Interviewer: The target is ADP-ribose pyrophosphatase from Bacteria candidate phyla, possibly just one domain of it.

Target sequence: MKTPEKLLSRRLGYKGKNITVFRDIISLKGRKLKRDLITHPGSAVILPILDLKNKTIILIRQYRYAAKMYMIEAPAGTRDKGESTLACAKREIMEETGYKARRFKKIVNFYPTPGVMNENMDVYIATGLTPAVKKPDWDEDIEVIEITLDKALNLIEKGKIRDAKTITSLLMLERLLNSKGKKPHL

Starting minibinder: DDEDDDEAELLLYLIMLDDDGDEDGEYGLVFDDDEDPAAARAELIEEARELAERLDSEEAAYYKSKLDR

The two are predicted to dock like this:
């Protein structure tokens, strides 16, 4: 097995609540290079499907400090220590949307930003939704949006959905729907 | 129209029920903890079969064959 970059030393640069930043010195082809690395516990992303017939999904709108704007996103959250992404998905859908789901299906796994951090995301579609939360107190920070898949895809085209995990998840679902609809006798 | 909506809904069932190429079971369908997985899966298959019957006879036969796997 060939590992092109081998760790020589690691220094802690910053340890925050959800991320840790390291300064690594690595060996590549006999030469030393610096790599800055942000580590992250990993995330679950959920596409809750409220109405299968009309393909109505649930998204959320929340303020993102790093981007200084409100963003429309698939519900998502960071894994707690020892938590699987499935357990995380079950917890986060309830916390962010007020729904629980009877069924979860993982549809894609990806790294959003592998050039700088190792965050890894599992995406689930969730069906069999039932309400689990009454309005309104926690709603003040997160707005729940019911929207059809077609309208959500149009918002991507119009530059109104700009969050990468959300775009990836919506496009992957669209791709799956198209591939399952193909019949062998064109 | 209603037939296009029924086919779209059926495709979601097929995505949920699909375990082709999932050799490690990592992408398997998972049910809520208080359900019997075999019974819940059978119920989902029956719902999908009922939707398939709303399509024309050629489409119905195609999708029913997919569900019988």
């Amino acid at each position: 097995m060939k590992t092109p970059e081998k760790l020589l030393s690691r220094r802690l640069g910053y340890k925050g609540k959800n991320i840790t930043v390291f300064r690594d010195i690595i060996s590549l082809k006999g030469r030393k290079l610096k790599r800055d690395l942000i580590t992250h516990p990993g995330s679950a992303v959920i596409l809750p499907i409220l109405d299968l017939k009309n393909k109505t999904i649930i998204l959320i709108r929340q303020y993102r400090y790093a981007a200084k704007m409100y963003m429309i996103e698939a519900p998502a959250g960071t894994r707690d220590k020892g938590e699987s992404t499935l357990a995380c998905a079950k917890r986060e859908i309830m916390e962010e949307t007020g729904y629980k789901a009877r069924r979860f299906k993982k549809i894609v796994n990806f790294y959003p930003t592998p050039g700088v951090m190792n965050e890894n995301m599992d995406v689930y579609i969730a069906t069999g939704l039932t309400p689990a939360v009454k309005k309104p107190d926690w709603d003040e920070d997160i707005e729940v949006i019911e929207i059809t898949l077609d309208k959500a895809l149009n918002l991507i085209e119009k530059g109104k959905i700009r969050d990468a995990k959300t775009i990836t998840s919506l496009l992957m679902l669209e791709r799956l729907l198209n591939s399952k609809g193909k019949k062998p006798h064109l | 129209d209603d037939e296009d909506d029924d086919e779209a809904e059926l495709l979601l069932y097929l995505i949920m029920l699909d375990d082709d190429g999932d050799e490690d079971g990592e992408y398997g369908l998972v049910f809520d903890d208080d359900e019997d997985p075999a019974a819940a899966r059978a119920e989902l298959i029956e719902e999908a079969r009922e939707l398939a019957e709303r399509l024309d006879s050629e489409e119905a036969a195609y999708y029913k064959s997919k569900l019988d796997r």

All structures and binding effects here are computed by a model, not measured.

The first design is Glu9→Ser/Tyr27→Asn/Phe31→His. What do those binder residues touch?

Designer: Glu9, in the first helix, lies against target Leu52 and Lys53. In the following loop, Tyr27 rests on target Lys106 and Ile107 and hydrogen-bonds through its backbone to Lys105, while Phe31 meets Arg103. Predicted binding is much weaker, and the model cannot place the binder reliably. Losing both hydrocarbon-rich rings may be costly, but the swaps cannot be judged separately.

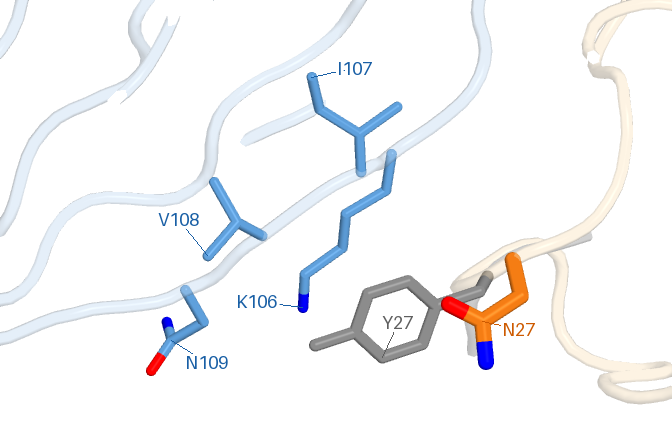
Tyr27→Asn near target Lys106, Ile107, Val108 and Asn109, with the old side chain gray, the new one orange and target residues blue. Throughout, dashed lines are the polar contacts of just the one model drawn; only those that persist from model to model count as bonds in the text.

Interviewer: What about Glu9→Tyr alone, at that contact with target Leu52 and Lys53?

Designer: Predicted affinity falls, again without a dependable pose. A rigid, neutral ring may suit the lysine less well than a flexible acid does. The starting design remains the template, the best so far and the base for the next swap.

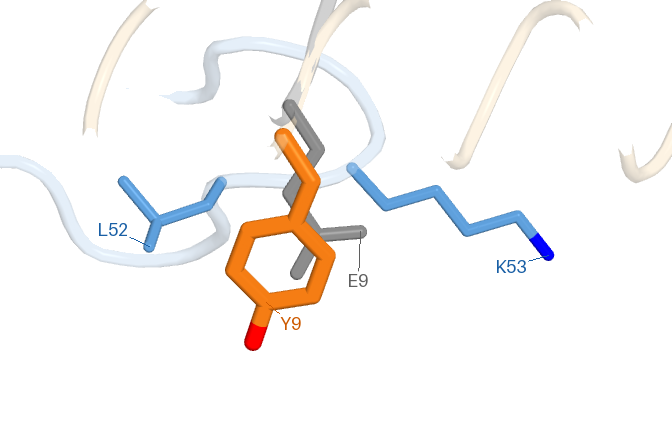
Glu9→Tyr beside target Leu52 and Lys53.

Interviewer: And Asp5→Leu?

Designer: Asp5, early in the first helix, also touches target Lys53. Predicted binding is stronger, so this becomes the template. Leu5 keeps the contact. Elsewhere, binder Glu58 gains a salt bridge to target Lys182, while Leu11 loses touch with Gly181. Leucine favors a helix more than aspartate does, so it may steady this end of the binder.

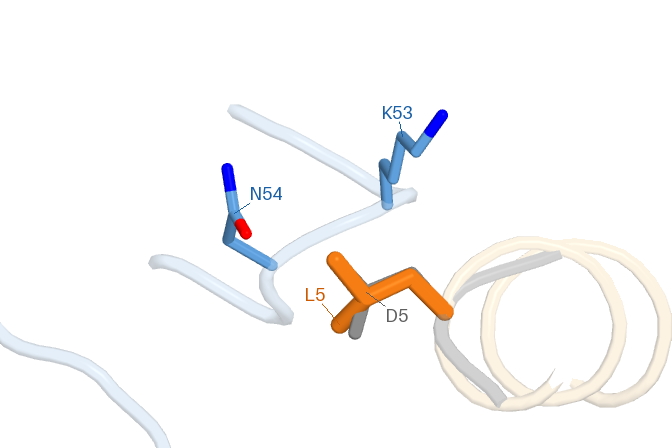
Asp5→Leu near target Lys53 and Asn54.

Interviewer: Next is Leu5→Ser/Leu14→Gly/Glu58→Asp.

Designer: Leu5 sits against target Lys53 and Leu14, along the same helix, against Lys180. Glu58 makes its bridge to Lys182 from the third helix. The combination is expected to hurt. Ser5 still touches Lys53, but Gly14 and Asp58 have no lasting partners, and binder Tyr62 and Tyr63 lose contacts with Lys182. The shorter side chains probably lack reach, and glycine may also loosen the helix.

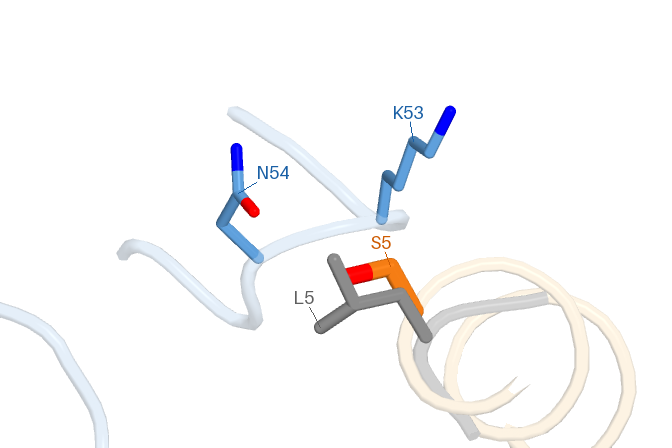
Leu5→Ser near target Lys53 and Asn54.

Interviewer: How does Tyr27→Val fare?

Designer: In this template, Tyr27 spans target Lys106, Ile107 and Val108, with its backbone bonded to Lys105. Predicted affinity falls sharply, and no trustworthy pose emerges. Valine is hydrophobic but small, so I infer that this stretch of target strand needs a broad side chain to cover it. Asparagine in the first design would fall short too.

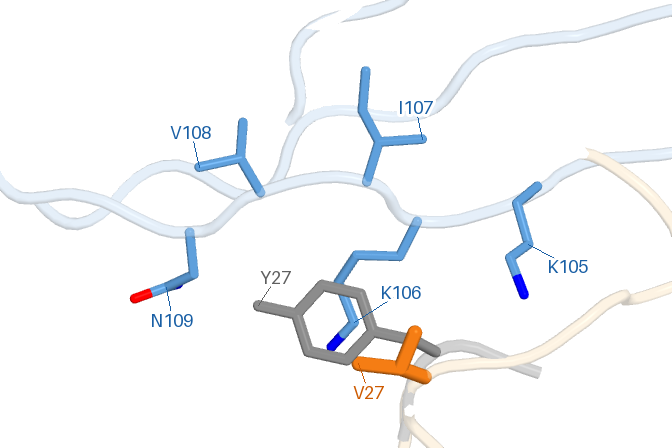
Tyr27→Val beside the target strand from Lys105 to Asn109.

Interviewer: What happens with Leu14→Met, where the leucine leans on target Lys180?

Designer: Predicted binding is weaker. Met14 finds no stable partner, and binder Glu58, Tyr62 and Tyr63 lose contacts with target Lys182. New contacts from binder Leu11 to Gly181, and from Met16 to Arg103 and Lys105, do not compensate. Leucine's branched shape may hold the lysine's hydrocarbon stem better than flexible methionine or tiny glycine can.

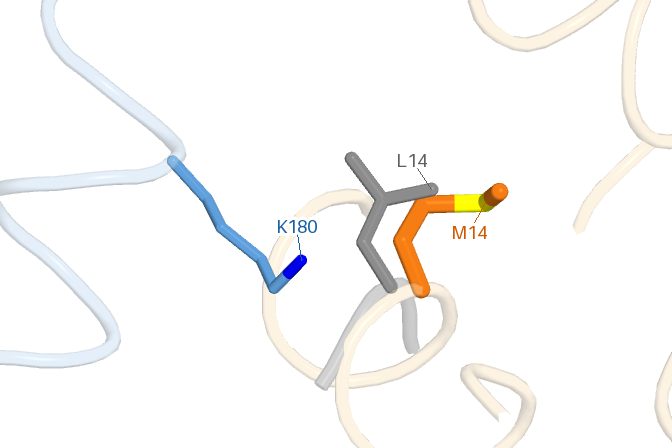
Leu14→Met next to target Lys180.

Interviewer: Now Phe31→Leu/Tyr62→Arg.

Designer: Phe31 lies on target Arg103, and Tyr62, in the third helix, lies on Lys182. This pair is expected to hurt badly, and it leaves the binder's placement uncertain. Aromatic rings pair well with the stems and charged tips of arginine and lysine. Both rings go here, and Arg62 would bring positive charge to a lysine-rich patch. Either swap could be responsible.

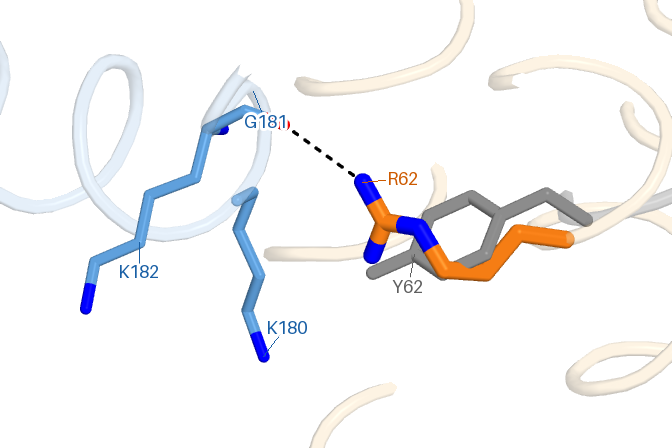
Tyr62→Arg near target Lys180, Gly181 and Lys182.

Interviewer: What does Glu9→Ser do by itself to the contact with target Leu52 and Lys53?

Designer: Predicted affinity falls. Ser9 still touches both residues and even adds a hydrogen bond to the backbone of Lys53, so the contacts alone don't explain it. Serine and tyrosine both remove a negative charge beside that lysine, which is a plausible common cause.

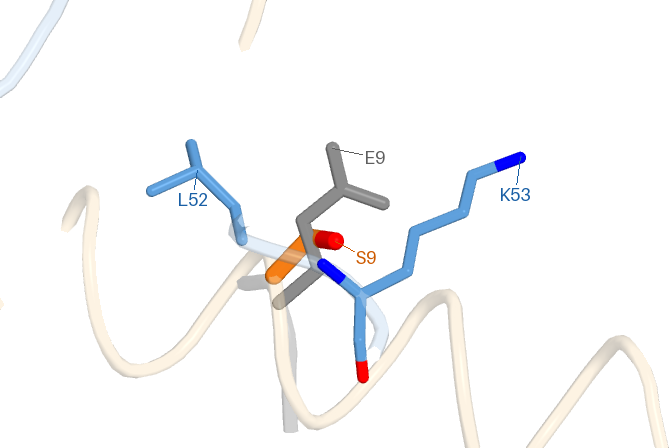
Glu9→Ser beside target Leu52 and Lys53.

Interviewer: Then comes Ala8→Tyr/Ala40→Leu.

Designer: Ala8, in the first helix, only grazes target Lys53, Lys55 and Leu177. Ala40, in the second, has no consistent contact with the target. Predicted binding is far weaker, with no reliable pose. Tyrosine might crowd the interface, or leucine might disturb the binder's own fold. A residue with little contact need not have room to grow.

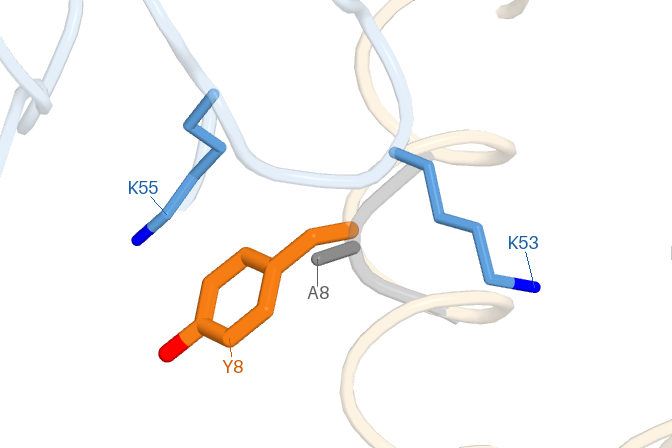
Ala8→Tyr near target Lys53 and Lys55.

Interviewer: And Leu12→Ile/Tyr27→Trp?

Designer: Leu12, in the first helix, sits on a hydrophobic patch formed by target Ile49, Leu52 and Leu177. Tyr27 covers target Lys106 through Val108. Predicted affinity rises, and both swaps enter the template. Trp27 keeps the backbone bond to Lys105 and extends its coverage to Asn109. Ile12 holds Ile49 and Leu52 but loses Leu177, and binder Glu9 gains a salt bridge to Lys53. The larger ring is an appealing explanation, though its effect is not isolated.

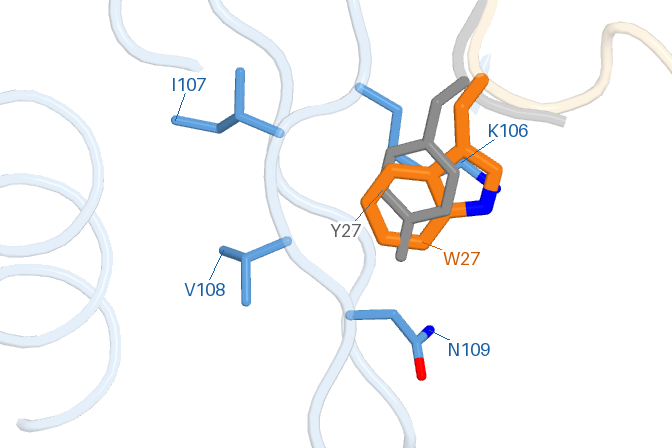
Tyr27→Trp along target Lys106, Ile107, Val108 and Asn109.

Interviewer: What about Met16→Leu/Leu29→Val/Glu59→Thr?

Designer: Met16, in the first helix, touches target Thr127, and Leu29, in the loop, touches Arg103. Glu59, in the third helix, has no regular partner in this template. Together the swaps are expected to help, and all are carried forward. Leu16 reaches Ile125 as well as Thr127, Val29 stays on Arg103, and Thr59 rests against Lys182 and hydrogen-bonds to it. Binder Ile12 also picks up Leu177, and Tyr63 settles against Lys182. These compact side chains may let both helices sit more snugly.

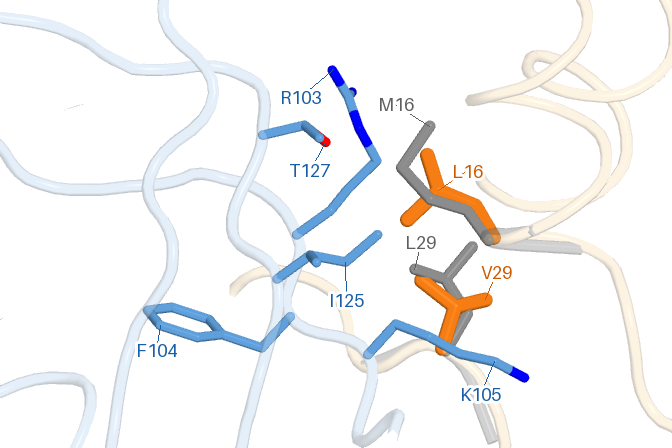
Met16→Leu/Leu29→Val near target Arg103, Lys105, Ile125 and Thr127.

Interviewer: Next, Leu44→Tyr.

Designer: Leu44 reaches from the second helix to target Arg103. Predicted binding is much weaker. Tyr44 still touches that arginine, but binder Glu43 loses its salt bridge to Arg102, Thr59 its hydrogen bond to Lys182, and Tyr63 its packing against Lys182. Such scattered losses suggest that the bulkier ring shifts the binder's helices.

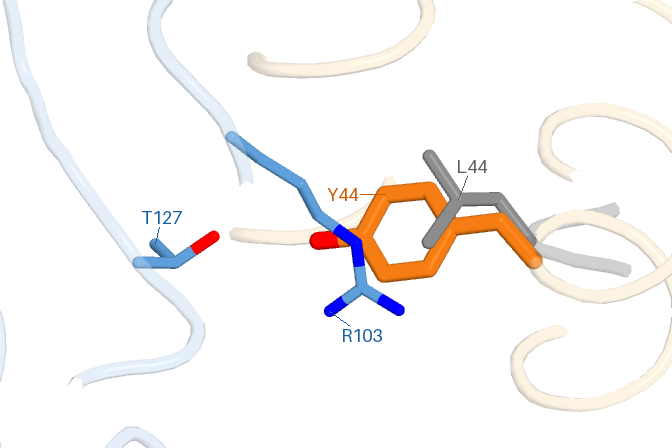
Leu44→Tyr near target Arg103 and Thr127.

Interviewer: How about Leu16→Trp/Tyr62→Asp?

Designer: Leu16 nestles against target Ile125 and Thr127, and Tyr62 against Lys182. Predicted affinity falls steeply, and the model settles on no convincing arrangement. Tryptophan may be too large for that spot. Aspartate complements lysine's charge but gives up the ring, as arginine does at the same position. Neither Tyr62 swap is tried alone, so the ring's importance remains an inference.

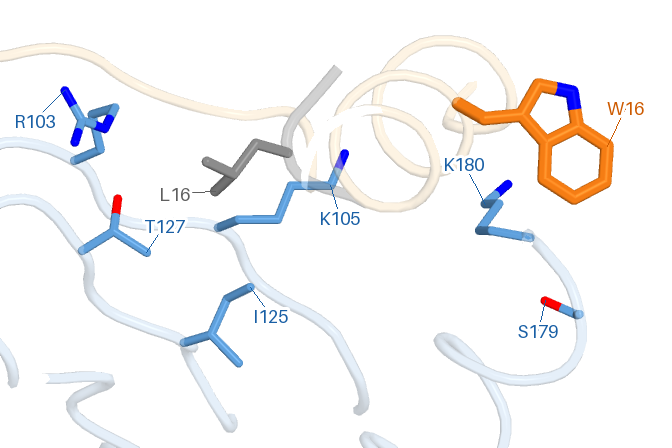
Leu16→Trp, with the variant laid onto the template's pose, near target Arg103, Lys105, Ile125, Thr127 and Lys180.

Interviewer: Now Leu11→Ile/Trp27→Tyr/Thr59→Leu.

Designer: Leu11, in the first helix, contacts target Leu177, Lys180 and Gly181. Trp27 covers Lys106 through Asn109, and Thr59 bonds to Lys182. These swaps are expected to hurt considerably. Ile11 keeps the same partners, but Tyr27 covers only Lys106 and Ile107, retaining its backbone bond. Leu59 cannot make threonine's side-chain hydrogen bond and moves to Lys183. Binder Ile12, Leu14 and Val29 also lose contacts, while Glu7, Ile15 and Tyr62 gain some. Earlier templates tolerate Tyr27, so the cost may be shared.

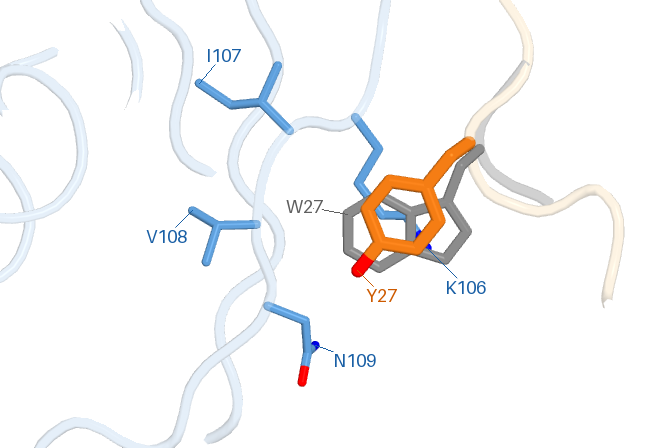
Trp27→Tyr along target Lys106, Ile107, Val108 and Asn109.

Interviewer: And Ala8→Gln/Phe31→Gln/Thr59→Tyr?

Designer: Ala8 just brushes target Leu52, Lys53 and Lys55, Phe31 lies on Arg103, and Thr59 holds Lys182. Predicted binding is weaker. Yet Gln8 hydrogen-bonds to Lys55, Gln31 hydrogen-bonds to Arg103, and Tyr59 moves onto Lys183, Pro184 and Leu186. New salt bridges form too, but binder Glu35 and Glu58 lose theirs to Arg102 and Lys182, and Leu11 leaves Leu177. Exposed polar bonds compete with water, and the target's tail may be mobile, so the new contacts may be worth less than the old.

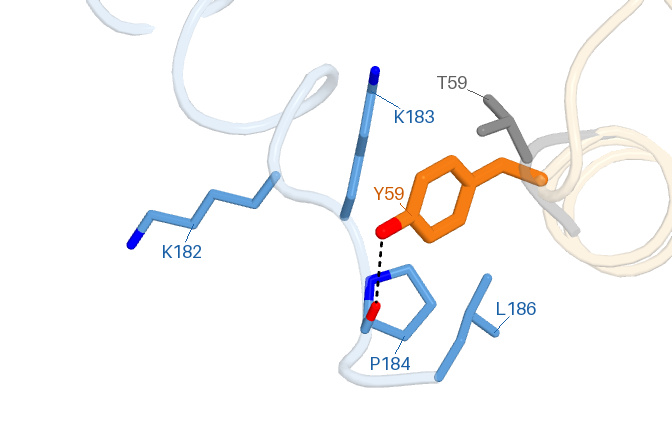
Thr59→Tyr near target Lys182, Lys183, Pro184 and Leu186.

Interviewer: What does Leu5→Glu do where the leucine meets target Lys53?

Designer: Predicted affinity is essentially unchanged, and the template keeps leucine. Glu5 still touches Lys53, though binder Glu43 loses its bridge to target Arg102. So the earlier gain over aspartate probably isn't about removing charge. Glutamate and leucine are both longer than aspartate or serine and more at home in a helix, which may matter more.

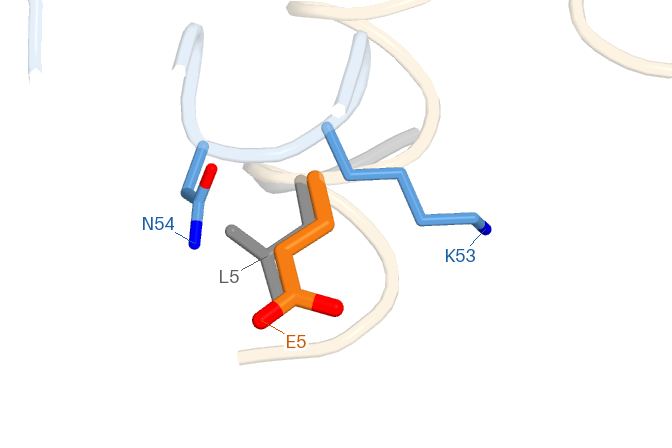
Leu5→Glu near target Lys53 and Asn54.

Interviewer: What about Leu16→His/Leu44→Glu?

Designer: Leu16 contacts target Ile125 and Thr127, and Leu44 contacts Arg103. Predicted binding is far weaker, and the pose becomes unreliable. Glutamate could in principle pair with the arginine, but both swaps put polar groups where leucines pack. Given the tryptophan and tyrosine designs, I suspect these positions need both moderate size and a nonpolar surface.

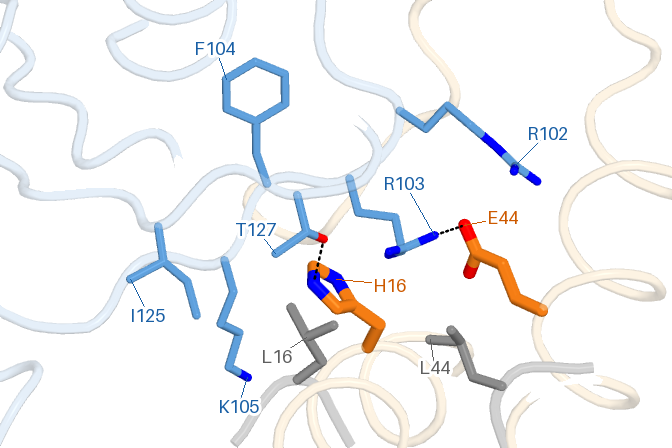
Leu16→His/Leu44→Glu near target Arg102, Arg103, Lys105, Ile125 and Thr127.

Interviewer: Which design comes out best overall?

Designer: The template carrying Asp5→Leu/Leu12→Ile/Met16→Leu/Tyr27→Trp/Leu29→Val/Glu59→Thr. Its predicted binding is much stronger than the starting design's, and its interface is modelled with confidence.

Final sequence: DDEDLDEAELLIYLILLDDDGDEDGEWGVVFDDDEDPAAARAELIEEARELAERLDSETAAYYKSKLDR

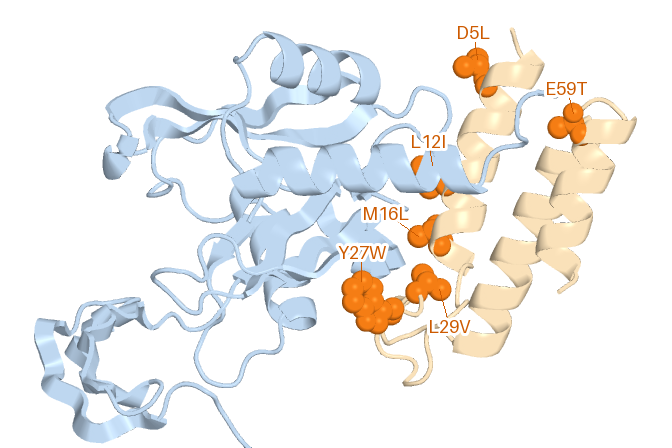
The whole final complex, with the target pale blue, the binder pale orange and side chains that differ from the start as orange spheres.

Interviewer: So what does this target want from a binder?

Designer: The predictions favor medium-sized aliphatic side chains along the first helix. Binder Leu11, Ile12, Ile15 and Leu16 cover target Ile49, Leu52, Ile125, Thr127, Leu176 and Leu177, while Leu14 rests on Lys180. In the loop, they favor a large aromatic at position 27, whose backbone joins those of Val30 and Asp32 in bonding to the target strand from Arg102 to Lys105. Binder Val29, Phe31 and Leu44 give Arg103 a nonpolar surround.

The target's many positive side chains are met by acids, with binder Glu9 at Lys53, Glu35 and Glu43 at Arg102, and Glu58 at Lys182. That lysine also takes a small hydrogen-bonding residue at binder position 59 and the rings of Tyr62 and Tyr63. Position 5 accepts leucine or glutamate.

The clearest things to avoid, each tested alone, are valine at 27, tyrosine at 44, methionine at 14, and serine or tyrosine at 9. More tentatively, the predictions disfavor bulky or polar residues at 16, enlarging the alanines at 8 and 40, and giving up the rings at 31 and 62.